# Substitutions in a minibinder against a pteridine pyrophosphokinase

## The target surface and the starting design

The surface covered by the binder comprised a strand, the loop following it and several helices, including one near the C-terminus. It belonged to 2-amino-4-hydroxy-6-hydroxymethyldihydropteridine pyrophosphokinase, a folate biosynthesis enzyme, from the Bacteroidota/Chlorobiota group.

Target sequence: MMQTVLLGLGTNVGDRIAFLAAAVRGIADMPGTVVDDVSSVYETEPVGDVPQPPYLNLCLSAQTSLEVESFHRHIKELERAIGRNDSVRWGPREIDIDILLFGQTVRNDERLHIPHREMVNRNFVLRPLAEIAPNAVHPLLRKSVTELNAASADRHAADVHEVHTHHLMSLINDSIAHPTV

The starting design was a 67-residue minibinder that met this surface mainly through its first and second helices.

Starting sequence: SEEERERQGERLLRRFIKRKFKKFLENPSEKGRKNLREIAEFFRKEYKTPEARRFADKILEKLKKYE

In silico complex, binder last:
Amino acid sequence: MMQTVLLGLGTNVGDRIAFLAAAVRGIADMPGTVVDDVSSVYETEPVGDVPQPPYLNLCLSAQTSLEVESFHRHIKELERAIGRNDSVRWGPREIDIDILLFGQTVRNDERLHIPHREMVNRNFVLRPLAEIAPNAVHPLLRKSVTELNAASADRHAADVHEVHTHHLMSLINDSIAHPTV
Amino acid sequence: SEEERERQGERLLRRFIKRKFKKFLENPSEKGRKNLREIAEFFRKEYKTPEARRFADKILEKLKKYE
């Protein structure tokens, strides 16, 4: 019993494209899970009064037979695996992986909010999501992603970055063997 | 498995190229043409089956009409 899962991925520290590629491949390796589509990479305007590096964001669609709690657990394990560093310093979150929609599931638990609470307020979610899933319907609002994107009041820029997109596609398609010697 | 990952990668990139090509046809631009050519050429280099090569060649041929 497969359900469609829509995910948001974001990063603004370190080797951002490598972190995104690792996340995509890690999701594809999850049990009972097949990645269906990956959006372009979007560079997004930082939010707030404090200067920050720009984010790279993308959305991904997958089919999974995992229950939502198990899927969420695997996602959190993947985030930690990618964000791990070699120092004693507790690592920054090099990657954020958010569940946007999980079929028609509605959850408002302390740790798990589906549909994602902020997806309708963020261009860095709506723009890449409209690229790959324009006809997906928000189960509470009963509006398509296309309609939500058109109605967005978010003022922050979120634009396709073609060079980063090509780099991502190259990385997720490589069978990388580390050189010996 | 590595074979399964390779099939999945091909499927993803094929789907991505199809989507970007459809969008390109709706609103052609020189930048869009160049970007799509680059990724289609990458796909052609990476995947050697006759089916993959026919797909890439078809995309590349159609893009030439906009040069």

None of these binders was made or assayed, and every structure and binding effect described here was predicted. Each mutant carried one substitution in the incumbent, the best design up to that point, and was compared with it.

## Arginine 19 to leucine

Changing arginine 19 to leucine in the binder's first helix gave a mutant that ranked far lower than the starting design. Arg19 had formed salt bridges with target Asp37 and Glu131 and a hydrogen bond to the backbone of Val38. Leucine could supply neither charge nor a side-chain hydrogen bond, which probably explained why the mutant could not be placed reliably on the target.

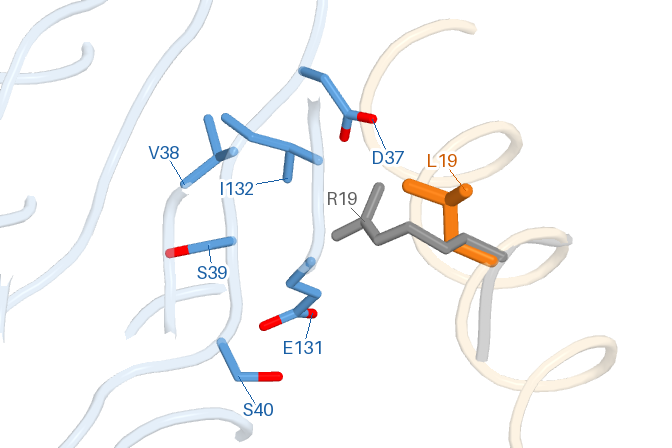
Arginine 19 (gray) to leucine (orange), overlaid on the incumbent's pose, with target residues including Asp37, Val38 and Glu131 in blue. These views use one predicted model apiece and draw its polar contacts as dashes; some don't hold up in repeat predictions, and the text doesn't count them.

## Arginine 15 to glycine

The substitution of arginine 15 to glycine left the ranking about level, and the incumbent stayed. Arg15, a turn before Arg19, had rested against target Asp37 and formed a salt bridge with it, whereas glycine made no lasting contact. This bridge therefore appeared dispensable.

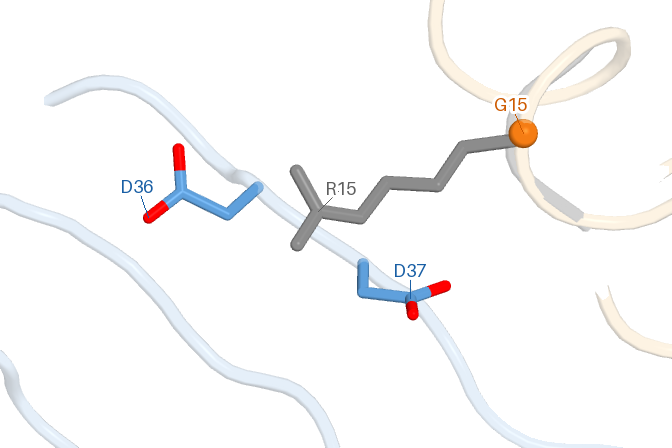
Arginine 15 to glycine, with target Asp36 and Asp37.

## Leucine 13 to serine

Changing leucine 13 to serine was expected to hurt binding severely. From the first helix, Leu13 had packed against Met169 and Asn173 of the target's C-terminal helix. No dependable binding arrangement emerged with serine, suggesting that a small polar side chain could not replace this nonpolar bulk.

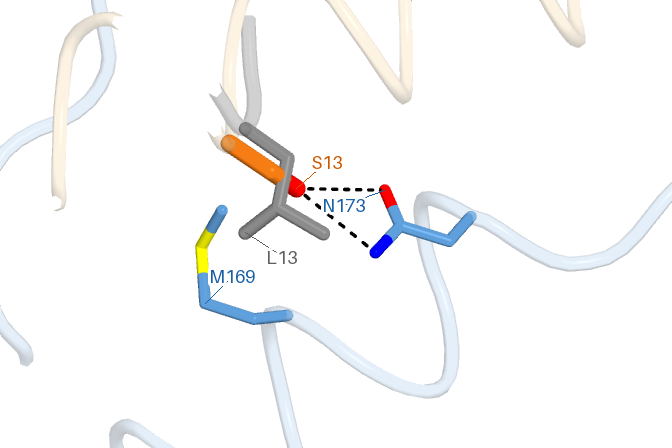
Leucine 13 to serine, with target Met169 and Asn173.

## Glutamate 46 to glutamine

The mutant carrying glutamate 46 to glutamine ranked higher and became the incumbent. Glu46, in the second helix, had held a negative charge close to target Asp174. Glutamine, similar in size but neutral, only grazed target Asn173, Asp174, Ala177 and His178, so the gain probably came from relieving repulsion.

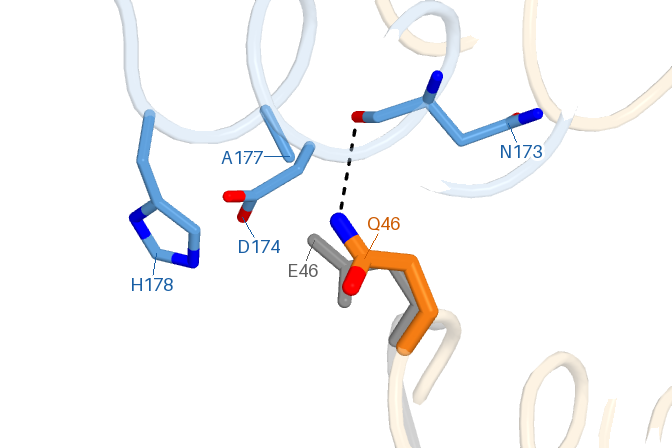
Glutamate 46 to glutamine, with target Asn173, Asp174, Ala177 and His178.

## Leucine 12 to isoleucine

The substitution of leucine 12 to isoleucine was expected to help, and it was carried forward alongside Gln46. Leu12 had lain along the target strand from Val35 to Val38, while isoleucine confined its packing to those valines and left Asp36 and Asp37. Nearby, binder Gln8 gained a hydrogen bond to the backbone of target Ala28, and binder Arg15 exchanged its Asp37 contacts for a hydrogen bond to the Asp36 backbone. The β-branched side chain may have seated the helix better on the strand's nonpolar residues.

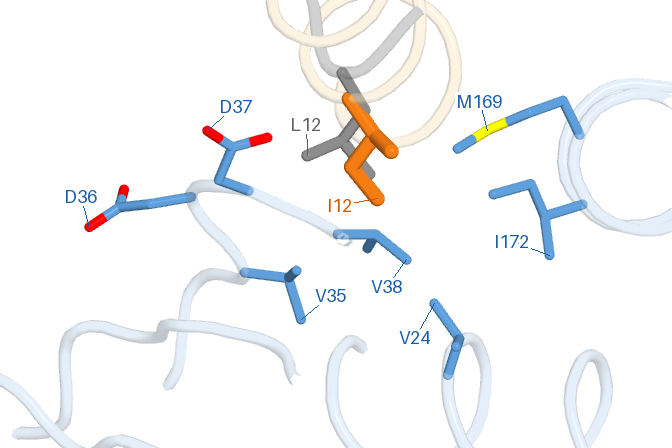
Leucine 12 to isoleucine, with target residues including Val35, Asp36, Asp37 and Val38.

## Glutamate 38 to arginine

With glutamate 38 changed to arginine, the design ranked lower. Both side chains packed from the second helix against target His166, and binder Arg15 gained packing with target Asp36. The contacts did not explain the cost of this charge reversal.

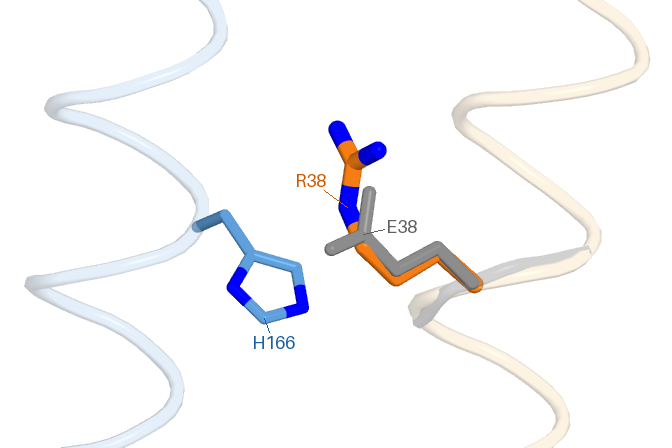
Glutamate 38 to arginine, with target His166.

## Arginine 19 to histidine

Changing arginine 19 to histidine was expected to hurt greatly. In the incumbent, Arg19 bridged target Asp37 and Glu131, bonded to the Val38 backbone and lay against Glu131 and Ile132; the mutant's placement was uncertain. Histidine, although polar, is shorter and mostly uncharged at neutral pH. Together with the leucine result, this suggested that the site needed reach and positive charge.

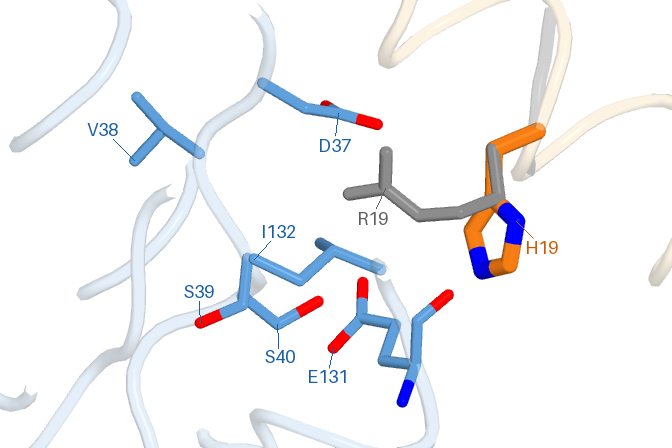
Arginine 19 to histidine, overlaid on the incumbent's pose, with target residues including Asp37, Val38, Glu131 and Ile132.

## Tyrosine 47 to glutamine

The tyrosine 47 to glutamine mutant ranked lower than the incumbent. Tyr47, in the loop after the second helix, had both packed against target Asn173 and hydrogen-bonded to it. Glutamine kept no consistent contact, perhaps because it lacked the ring's reach and rigidity. New packing by binder Ile12 on target Ile172, and by binder Arg15 on target Asp37, did not compensate.

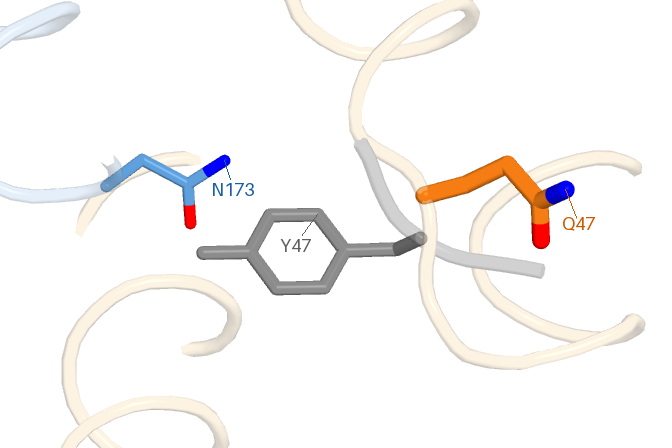
Tyrosine 47 to glutamine, with target Asn173.

## Isoleucine 39 to phenylalanine

Changing isoleucine 39 to phenylalanine produced a design that ranked higher and took over as incumbent. Ile39, in the second helix, had contacted target His166 and Met169; phenylalanine retained both and also reached Thr165. The larger ring plausibly covered this helical face more completely. Elsewhere, binder Arg5 gained packing against target Arg25, while target Asp36 acquired a salt bridge with binder Arg11 and packing with binder Arg15.

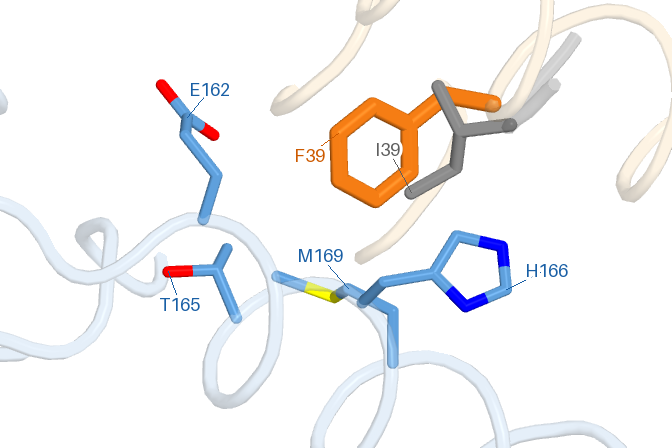
Isoleucine 39 to phenylalanine, with target Glu162, Thr165, His166 and Met169.

## Arginine 15 to glutamine

The substitution of arginine 15 to glutamine was expected to make little difference and was not kept. In this incumbent, Arg15 again formed a salt bridge with target Asp37, besides contacting Asp36 and bonding to its backbone. Glutamine simply leaned on Asp37, and binder Arg11 lost its bridge to Asp36. New contacts from binder Ile12 to target Ile172 and from binder Glu38 to target His166 may have offset these losses.

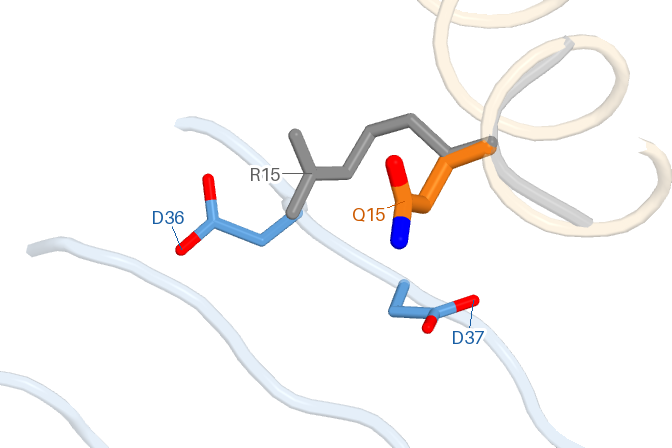
Arginine 15 to glutamine, with target Asp36 and Asp37.

## Glutamate 2 to glutamine

The glutamate 2 to glutamine mutant ranked about level with the incumbent, which was retained. Glu2, at the start of the first helix, had only brushed target Ile176. Glutamine hydrogen-bonded to the backbone of target Ser175, while binder Arg5 lost its packing against target Arg25. A bond at the interface rim, in competition with water, may have been worth little.

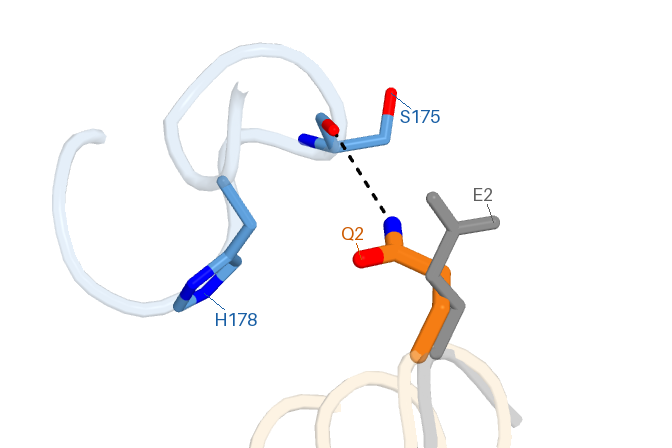
Glutamate 2 to glutamine, with target Ser175 and His178.

## Arginine 5 to glutamate

Changing arginine 5 to glutamate was expected to hurt. Arg5 had formed a salt bridge with target Asp29 while lying against the like-charged Arg25. Glutamate inverted this arrangement, pairing with Arg25 but approaching Asp29, and both it and binder Glu2 packed against target Ile176. Either charge thus met attraction and repulsion, and the contacts left the preference for arginine unexplained.

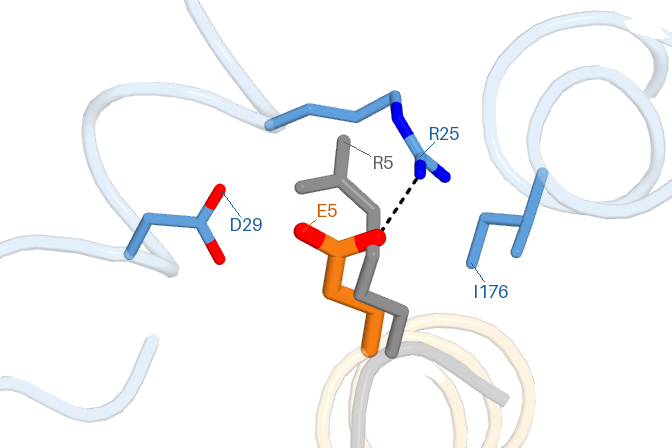
Arginine 5 to glutamate, with target Arg25, Asp29 and Ile176.

## Glutamine 46 to lysine

The ranking hardly moved on changing glutamine 46 to lysine, so glutamine stayed. Gln46 had skimmed target Asn173 and Asp174; lysine skimmed only Asn173 and formed no salt bridge. Hydrogen bonds appeared from binder Arg19 to the target Glu131 backbone and from binder Glu38 to target His166, without evident benefit. Removing the negative charge at position 46 seemed to be sufficient.

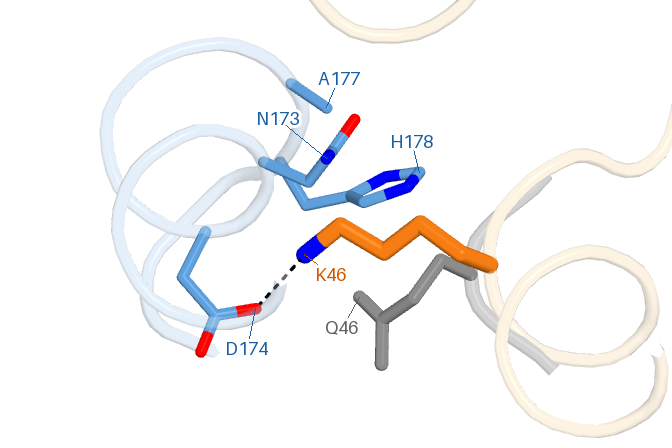
Glutamine 46 to lysine, with target Asn173, Asp174, Ala177 and His178.

## Arginine 15 to asparagine

The substitution of arginine 15 to asparagine was expected neither to help nor to hurt, and it was set aside. Asparagine preserved the hydrogen bond to the target Asp36 backbone but gave up the packing there and the Asp37 salt bridge. Binder Glu38 gained a hydrogen bond to target His166, while binder Gln8 lost its bond to target Ala28. As with glycine and glutamine, charge at position 15 appeared optional.

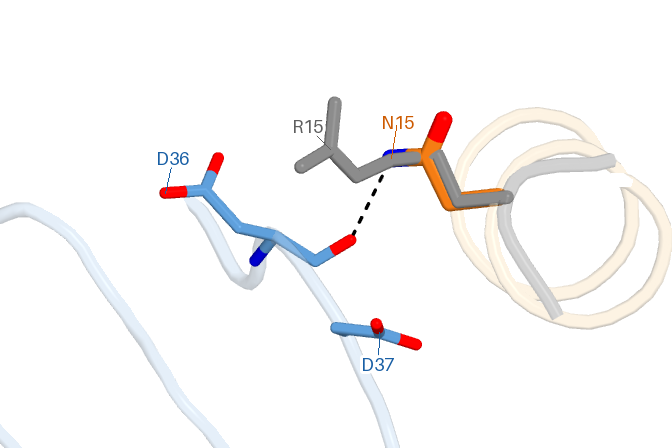
Arginine 15 to asparagine, with target Asp36 and Asp37.

## Lysine 45 to arginine

The lysine 45 to arginine mutant ranked much the same as the incumbent and did not replace it. Neither side chain engaged the target persistently from this second-helix position, and the charge was conserved.

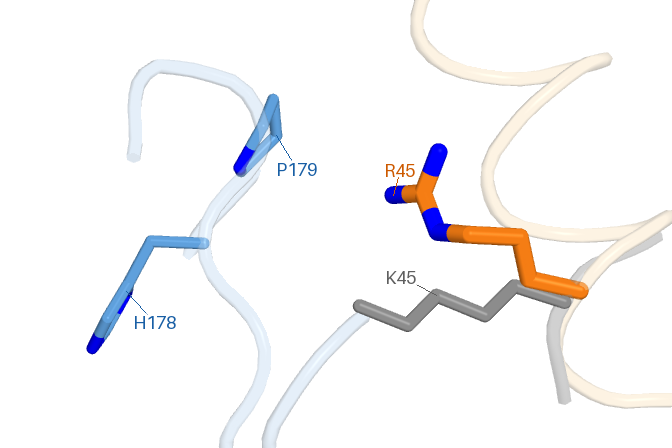
Lysine 45 to arginine, with target His178 and Pro179.

## Arginine 11 to histidine

Changing arginine 11 to histidine was predicted to be roughly neutral and was not adopted. Arg11 had lain against target Val34, bonded to the Val35 backbone and formed a salt bridge with Asp36. Histidine made only a hydrogen bond to Asp36. Binder Glu38 also gained a bond to target His166, and binder Arg5 lost its packing against target Arg25. An exchange that had been very costly at position 19 was thus tolerated here.

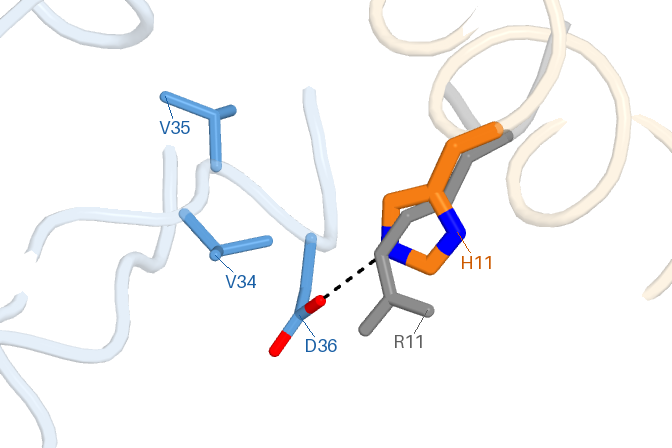
Arginine 11 to histidine, with target Val34, Val35 and Asp36.

## Phenylalanine 42 to tyrosine

With phenylalanine 42 changed to tyrosine, the rank was essentially unaltered and the incumbent remained. Both rings rested on target Ser170 and Asn173 from the second helix, and the added hydroxyl found no steady hydrogen-bonding partner on the target.

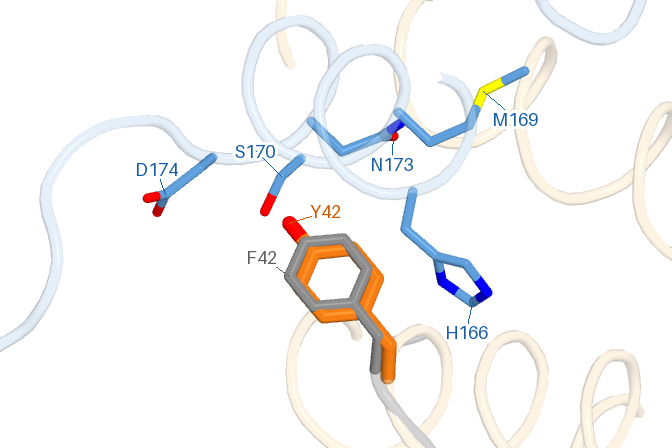
Phenylalanine 42 to tyrosine, with target residues including Ser170 and Asn173.

## Leucine 13 to tryptophan

The leucine 13 to tryptophan mutant ranked lower. Tryptophan maintained leucine's packing against target Met169 and added a hydrogen bond to its backbone, but lost the contact with Asn173. Binder Phe42 also lost its packing against Asn173, binder Gln8 its packing against target Ala28, and binder Arg15 its bridge to target Asp37. The indole may have crowded the interface, which, together with the serine result, suggested a site suited to a medium-sized hydrophobic residue.

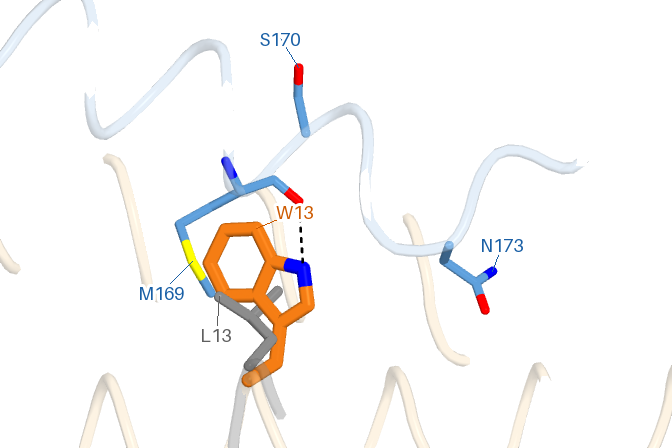
Leucine 13 to tryptophan, with target Met169, Ser170 and Asn173.

## The resulting design

The best design overall combined glutamate 46 to glutamine, leucine 12 to isoleucine and isoleucine 39 to phenylalanine. It ranked far higher than the starting design, and its interface was predicted with confidence.

Final sequence: SEEERERQGERILRRFIKRKFKKFLENPSEKGRKNLREFAEFFRKQYKTPEARRFADKILEKLKKYE

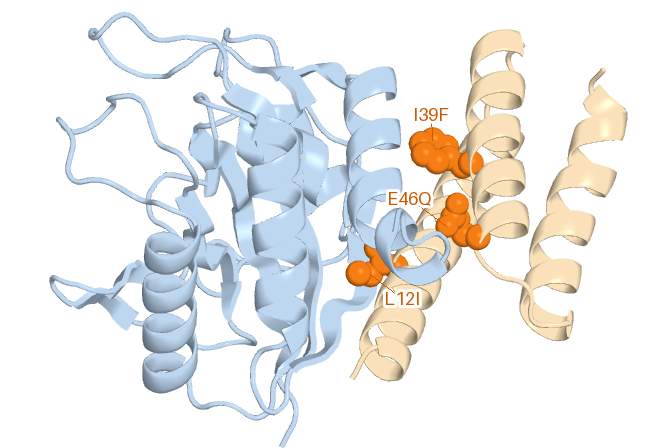
The final complex, with the target pale blue, the binder pale orange and the substituted side chains Ile12, Phe39 and Gln46 as orange spheres.

## What the target wanted from a binder

Among the binder positions varied, 19 and 13 appeared to carry the interface. The predictions favored a long, positively charged arginine at 19, pairing with target Asp37 and Glu131, and a medium-sized hydrophobic leucine at 13, against target Met169 and Asn173. Around these, they favored β-branched isoleucine at 12 on the target strand's valines, an aromatic ring at 39 across target Thr165, His166 and Met169, and tyrosine at 47 against target Asn173. Binder Phe16, Lys20 and Asn35 also contacted the target, but their importance was not examined.

The predictions disfavored shorter, uncharged residues at 19, a small polar or very bulky residue at 13, glutamine at 47, and charge reversal at 5 or 38. Positions 2, 11, 15, 42 and 45 tolerated the substitutions tried without clear gain. At position 46, beside target Asp174, the predictions favored avoiding a negative charge, with glutamine and lysine serving about equally well.